Scientist: The target is a DNA-binding protein from Enterobacterales: MAQGSTRSKVELFRKVFITHARQAGGSFVTVADRARIARHFLDYLKDNGIKLRQMDSLKVKYIEHYIAERKANNISHRTLQNEMSMLRAILAQAGKHKLADPDNARLSNRALGIADTSR

The starting binder is a nanobody, numbered sequentially along its chain: QVQLVESGGGLVQAGGSLRLSCAASGSIFKILFAGWYRQAPGKQREVVATSLSEDDFVYADSVKGRFTISRDNDKNTVDLQMNNLKPEDTADYYCRAIFKFSPGDNKRYWGQGTQVTVSS

None of these binders has been made or tested, and all structures and binding effects are predictions.

The first round changes the nanobody's Ser53 to Asp in CDR2 and Arg108 to Gln in CDR3. What happens?

Colleague: The calculation disfavors the pair, so the starting design remains the template. Ser53 only grazes the target's His65, but Arg108 forms a salt bridge with its Glu69, which neutral Gln cannot keep. That may be the cost, though the variant has no reliable pose to inspect.

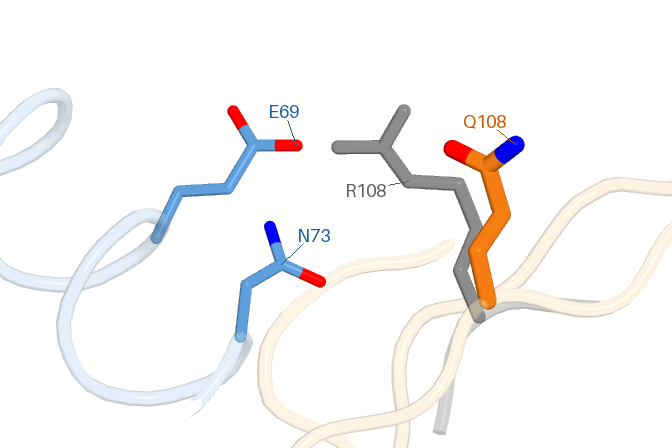
Arg108 to Gln overlaid on the template's pose, with the old side chain gray, the new one orange and the target's Glu69 and Asn73 blue. These views use one predicted model apiece and draw its polar contacts as dashes; the text goes by what most predictions agree on, which may be fewer bonds.

Scientist: What about Leu32 to Asn in CDR1, with Leu52 to Met in CDR2?

Colleague: Predicted affinity falls sharply. Leu32 rests on the target's Ala72, and Leu52 nestles against its Asn48, Ile50 and His65. Polar Asn and flexible Met may fit these surfaces less well, but the variant's placement is uncertain.

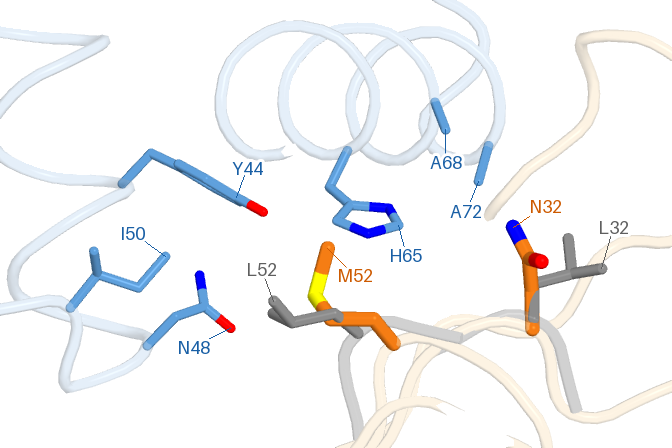
Leu52 to Met and Leu32 to Asn overlaid on the template's pose, near the target's Asn48, Ile50, His65 and Ala72.

Scientist: And Leu32 to Val, with Asp56 to Glu in CDR2?

Colleague: The predicted effect is strongly negative. Asp56 makes a salt bridge to the target's Lys61 and a hydrogen bond to its His65. Glu keeps the charge but reaches farther, while Val shortens the side chain facing the target's Ala72. With no dependable pose, either could be responsible.

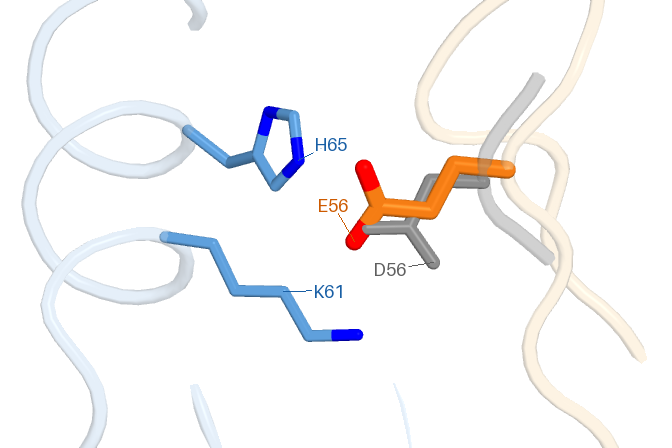
Asp56 to Glu overlaid on the template's pose, beside the target's Lys61 and His65.

Scientist: Next is Phe33 to Lys in CDR1, with Val58 to Gln in CDR2.

Colleague: That is predicted to diminish binding greatly. Phe33 lies against the target's Asn48 and Glu69, and Val58 against its Gly49. Lys might in principle pair with that glutamate, but no convincing pose emerges to support the idea.

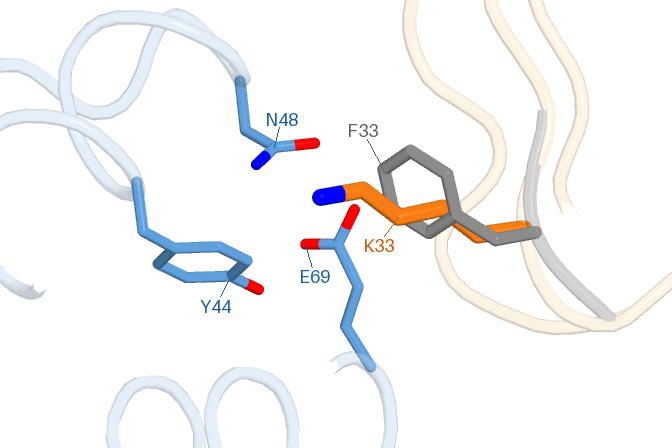
Phe33 to Lys overlaid on the template's pose, near the target's Tyr44, Asn48 and Glu69.

Scientist: How does Leu32 to Met fare alongside Gly104 to Val in CDR3?

Colleague: It is disfavored by the calculation. Met offers the target's Ala72 a more flexible partner, and Val restricts the backbone where Gly104 just brushes the target's Asn74. The binding geometry is unresolved, leaving the cause open.

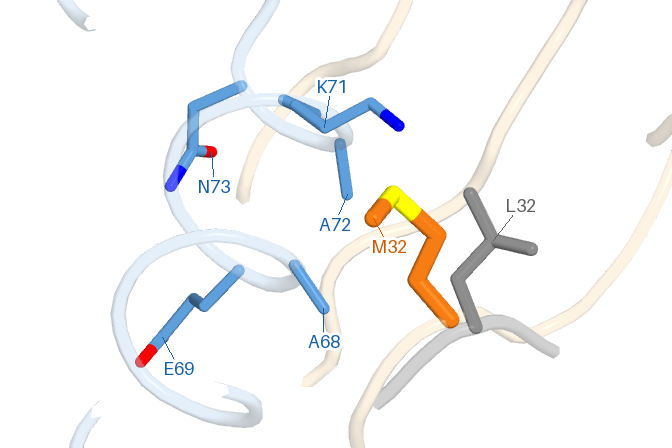
Leu32 to Met overlaid on the template's pose, near the target's Ala68, Glu69 and Ala72.

Scientist: Suppose we take Leu32 to Tyr, plus Asp105 to Ile and Asn106 to Phe in CDR3?

Colleague: Predicted affinity falls. Asp105 hardly meets the target's Asn74, but Asn106 touches its Ala72 and hydrogen-bonds to that residue's backbone, with a further bond from its own backbone to Asn74. Phe cannot make the side-chain bond. Still, without a trustworthy pose, none of the three can be singled out.

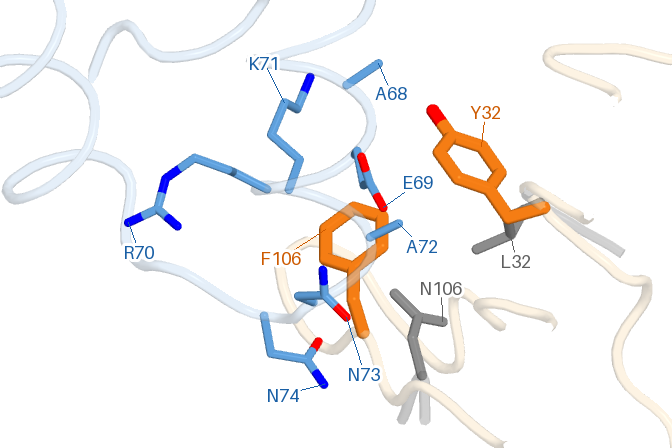
Asn106 to Phe and Leu32 to Tyr overlaid on the template's pose, near the target's Ala68, Ala72 and Asn74.

Scientist: What of Asp56 to Gln, Val58 to Leu and Asn106 to Met?

Colleague: The calculation heavily disfavors them. Gln removes the charge paired with the target's Lys61, Leu adds bulk by its Gly49, and Met gives up the side-chain hydrogen bond to its Ala72. Each could matter, and the model cannot settle on a placement.

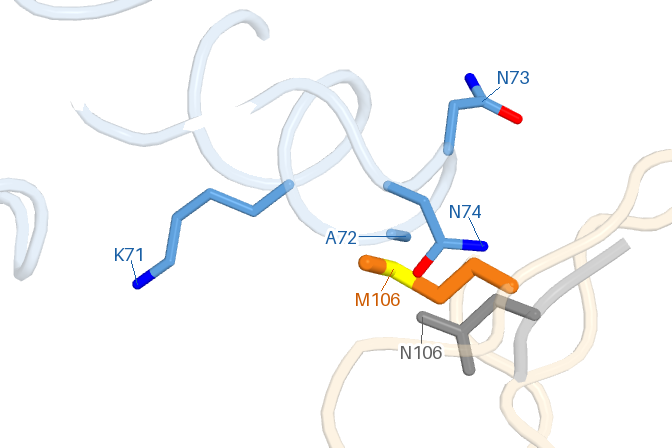
Asn106 to Met overlaid on the template's pose, beside the target's Lys71, Ala72 and Asn74.

Scientist: And Leu32 to Val with Ser53 to Ala?

Colleague: Predicted affinity drops steeply, and the pose is uncertain. Ser53 has so little contact that suspicion falls on Val, which may not reach the target's Ala72. Both variants carrying it fare badly, though neither isolates it.

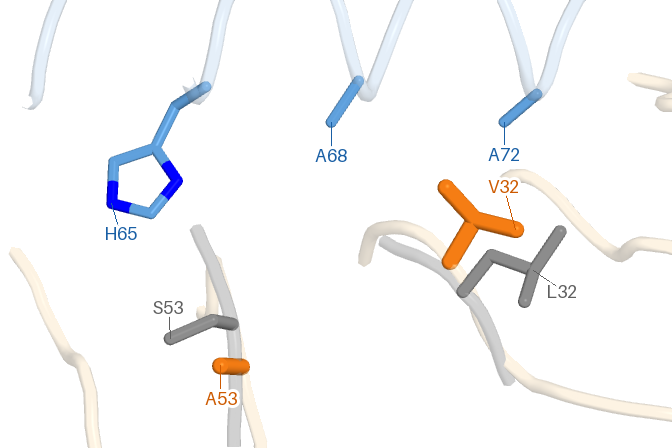
Leu32 to Val and Ser53 to Ala overlaid on the template's pose, near the target's His65, Ala68 and Ala72.

Scientist: What does Phe33 to Trp do with Leu52 to Asn?

Colleague: It has a large negative predicted effect, so the template is still the starting design. Trp may crowd the target's Asn48 and Glu69, while Asn puts a polar group where Leu52 covers the target's Ile50. There is no reliable pose to confirm either inference.

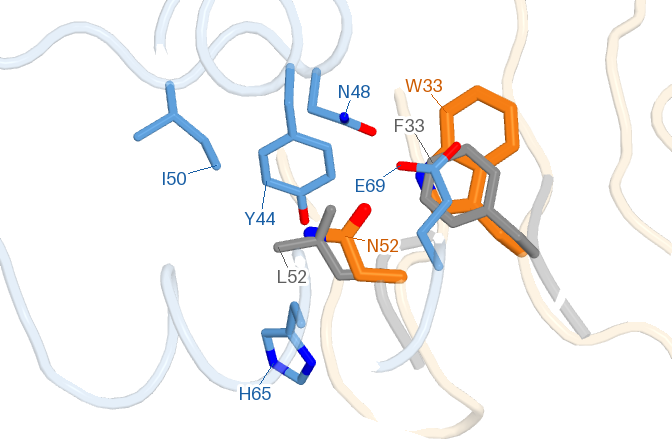
Leu52 to Asn and Phe33 to Trp overlaid on the template's pose, near the target's Asn48, Ile50, His65 and Glu69.

Scientist: Then Phe33 to Ser, with Gly104 to Phe?

Colleague: The calculation favors this pair, and it becomes the template. Ser33 gives up the ring's contacts with the target's Asn48 and Glu69, and neither new residue touches the target consistently. The binder's Val58, however, now reaches the target's Ile50. Less bulk at 33 may let the surfaces settle together, but the contacts explain little.

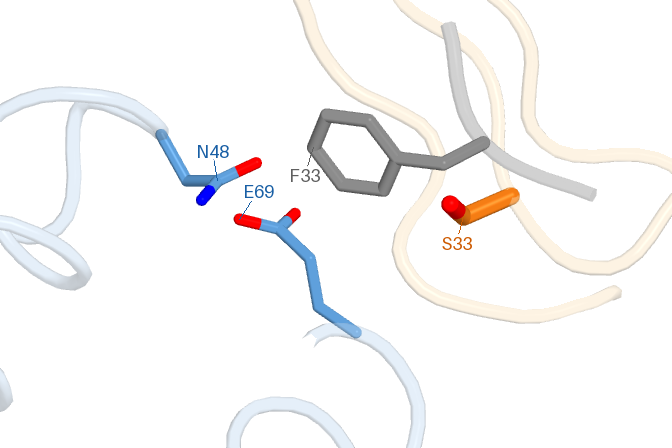
Phe33 to Ser, with the target's Asn48 and Glu69.

Scientist: On that template, what about Val58 to His and Asn106 to Phe?

Colleague: They are predicted to boost binding greatly, and both are carried forward. His58 keeps valine's contacts with the target's Gly49 and Ile50 and adds Tyr62. Asn106 touches only the target's Ala72 in the template, whereas Phe spreads across Ala68, Lys71 and Ala72. Alanines leave a helix face open for a ring to lie on, which may help.

Elsewhere, the binder's Ser33 now touches and hydrogen-bonds to the target's His65, and the backbone of the binder's Tyr59 bonds to the target's Lys51. Phe106 was also in an earlier disfavored variant, so its surroundings seem to matter.

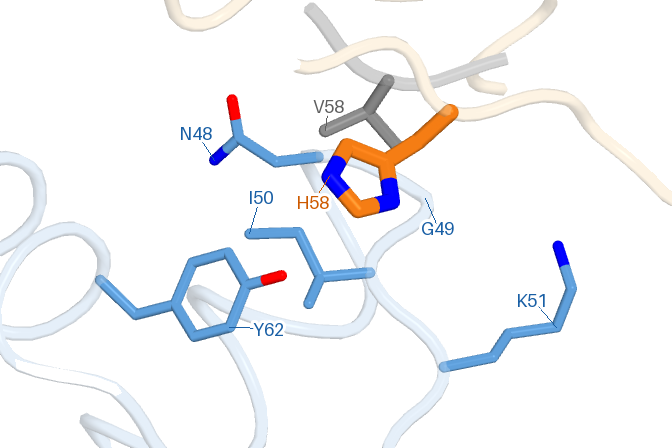
Val58 to His, with the target's Gly49, Ile50, Lys51 and Tyr62.

Scientist: Next comes Thr50 to Tyr in CDR2, with His58 to Ile.

Colleague: Predicted affinity falls a long way. Thr50 sits against the target's Asn48 and hydrogen-bonds to its backbone; Tyr leaves both contacts for the target's His65. Ile58 retains only the target's Ile50. In the binder's framework, Tyr37 trades its bond to the target's Asp47 backbone for one to Asn48, and Val47 loses the target's Gly49. The bulky ring may be prying this region apart.

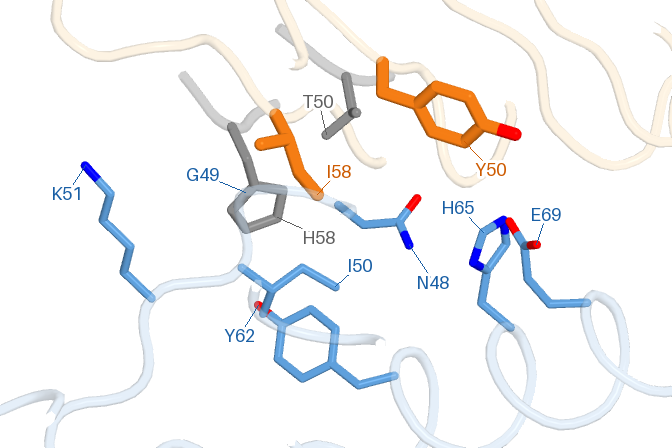
His58 to Ile and Thr50 to Tyr, with the target's Asn48, Gly49, Ile50, Tyr62 and His65.

Scientist: And Leu52 to Phe, with Ile98 to Leu and Phe104 to Val in CDR3?

Colleague: The predicted effect is negative. Phe52 meets the same target residues as Leu: Asn48, Ile50, Tyr62 and His65. Leu98 adds the target's Ala68 to Glu69, and Val104 exchanges contact with the target's His77 for a backbone hydrogen bond to its Lys71. Despite other new contacts, the binder's Ser33 loses the target's His65, and His58 loses the target's Tyr62. Perhaps the larger residue at 52 displaces its neighbours.

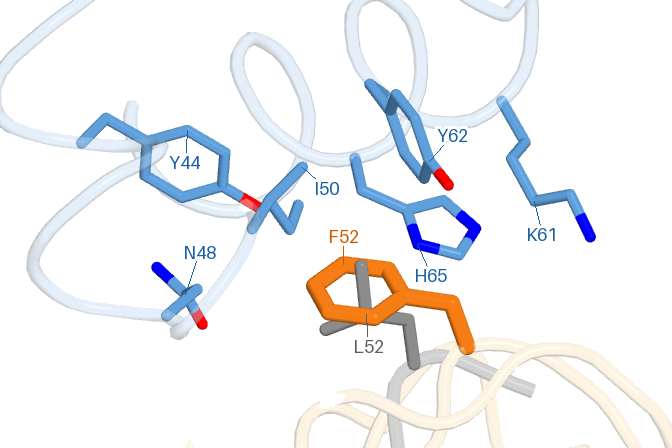
Leu52 to Phe, with the target's Asn48, Ile50, Tyr62 and His65.

Scientist: What happens with Thr50 to His and Phe104 to Ser?

Colleague: The pair is strongly disfavored by the calculation. His50 still touches and hydrogen-bonds to the target's Asn48, but the bond to its backbone is gone. The binder's Leu52 shifts off the target's Asn48 and Ile50 toward Lys61, again suggesting crowding at 50. Ser104 also loses the target's His77 without finding a lasting replacement.

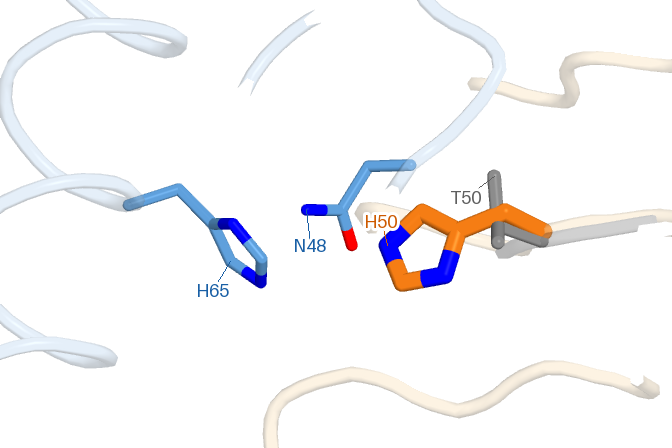
Thr50 to His, with the target's Asn48 and His65.

Scientist: How about Leu32 to Tyr, with Lys100 to Arg and Pro103 to Arg in CDR3?

Colleague: Predicted affinity rises, and all three enter the template. Leu32 by now only skims the target's Ala68, whereas Tyr lies against both Ala68 and His65. Position 100 has no persistent contact either way. Arg103 gives up proline's backbone hydrogen bond to the target's Lys71 and just grazes its Ala111, while the binder's Phe104 gains the target's Leu112. The wider aromatic coverage plausibly helps, though Tyr32 was part of a disfavored set on the starting design.

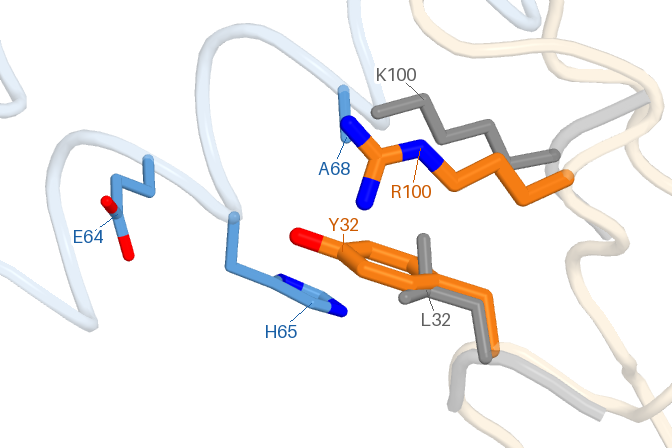
Leu32 to Tyr and Lys100 to Arg, with the target's Glu64, His65 and Ala68.

Scientist: And Thr50 to His combined with Ile98 to Tyr?

Colleague: That is predicted to diminish binding severely. Rings replace compact side chains that sit against the target's Asn48 and Glu69, respectively. No credible pose results, but every variant enlarging Thr50 fares badly, which suggests little spare room there.

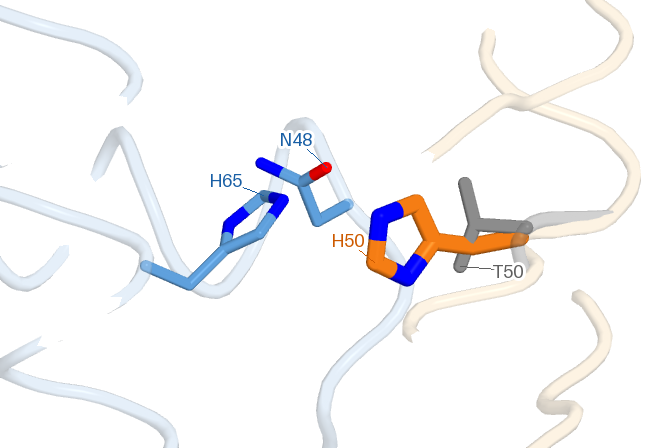
Thr50 to His overlaid on the template's pose, near the target's Asn48 and His65.

Scientist: What about His58 to Asp, Phe106 to Trp and Arg108 to Ser?

Colleague: The predicted effect is strongly negative. Asp replaces the ring against the target's Gly49, Ile50 and Tyr62 with a small charged group. Trp may be too large for the patch at its Ala68, Lys71 and Ala72, and Ser is probably too short to keep Arg108's present hydrogen bond to its Asn73. With the pose in doubt, these possibilities cannot be separated.

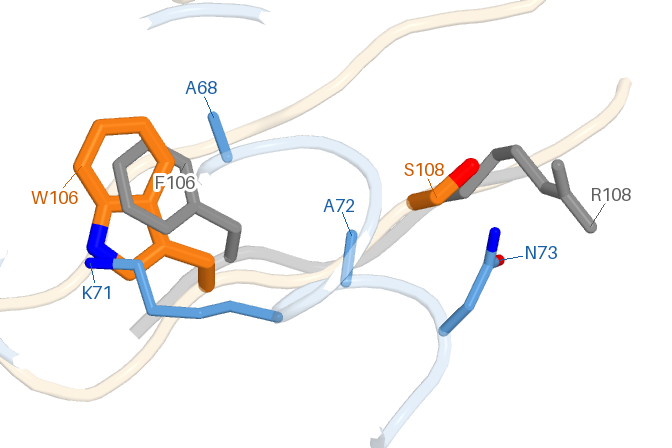
Phe106 to Trp and Arg108 to Ser, with the target's Ala68, Lys71, Ala72 and Asn73.

Scientist: And Ser53 to Asp with Arg108 to Leu?

Colleague: Predicted affinity is essentially unchanged, so the template stays. Ser53 has no regular partner, while Asp forms a salt bridge with the target's Lys61. Leu108 swaps the hydrogen bond to the target's Asn73 for nonpolar contact with its Ala72. Gains and losses may cancel.

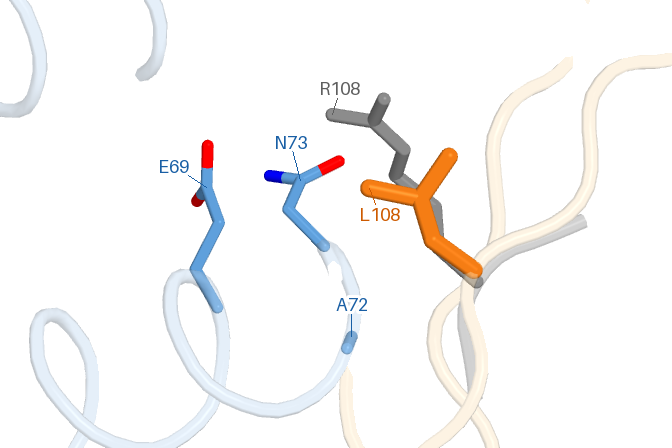
Arg108 to Leu, with the target's Glu69, Ala72 and Asn73.

Scientist: Which design comes out best overall?

Colleague: The current template, carrying Tyr32, Ser33, His58, Arg100, Arg103, Phe104 and Phe106. Its interface is modelled with confidence, and its predicted binding is far stronger than the starting design's. Its sequence is: QVQLVESGGGLVQAGGSLRLSCAASGSIFKIYSAGWYRQAPGKQREVVATSLSEDDFHYADSVKGRFTISRDNDKNTVDLQMNNLKPEDTADYYCRAIFRFSRFDFKRYWGQGTQVTVSS

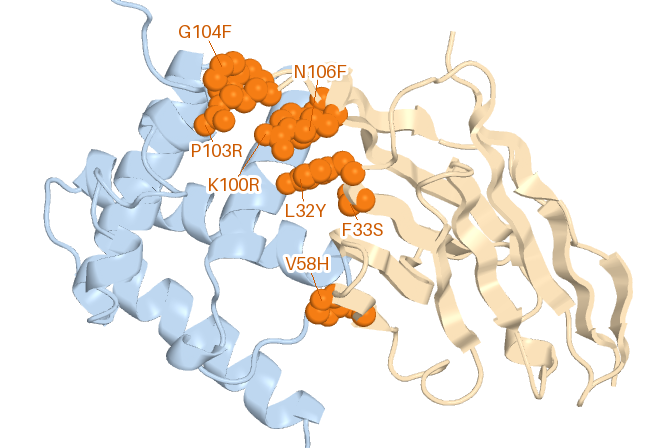
The final complex, with the target pale blue, the binder pale orange and side chains that differ from the start as orange spheres.

Scientist: So what does this target want from a binder?

Colleague: Around the target's Asp47 to Lys51, the predictions favor a close fit with backbone hydrogen bonds, supplied by the binder's Tyr37 and compact Thr50. Beside these, they favor a medium-sized hydrophobic Leu52 and a His58 ring, both reaching the target's Ile50 and Tyr62.

Along the target's helix from His65 to Ala72, they favor aromatic binder residues at 32 and 106, with a small polar Ser33 and with Ile98 against the target's Glu69. The binder's Phe104 extends the coverage to the target's Leu112 and Gly113. Complementary charges complete the modelled interface: the binder's Asp56, Asp61 and Arg96 pair with the target's Lys61, Lys51 and Glu69, respectively.

The predictions argue against rings at binder position 50, Lys or Trp at 33, Val at 32, and replacing Leu52, Asp56 or His58, while 53 and 108 appear more tolerant in the final design. Because substitutions always come in groups, these preferences are inferences about combinations rather than established effects of single residues.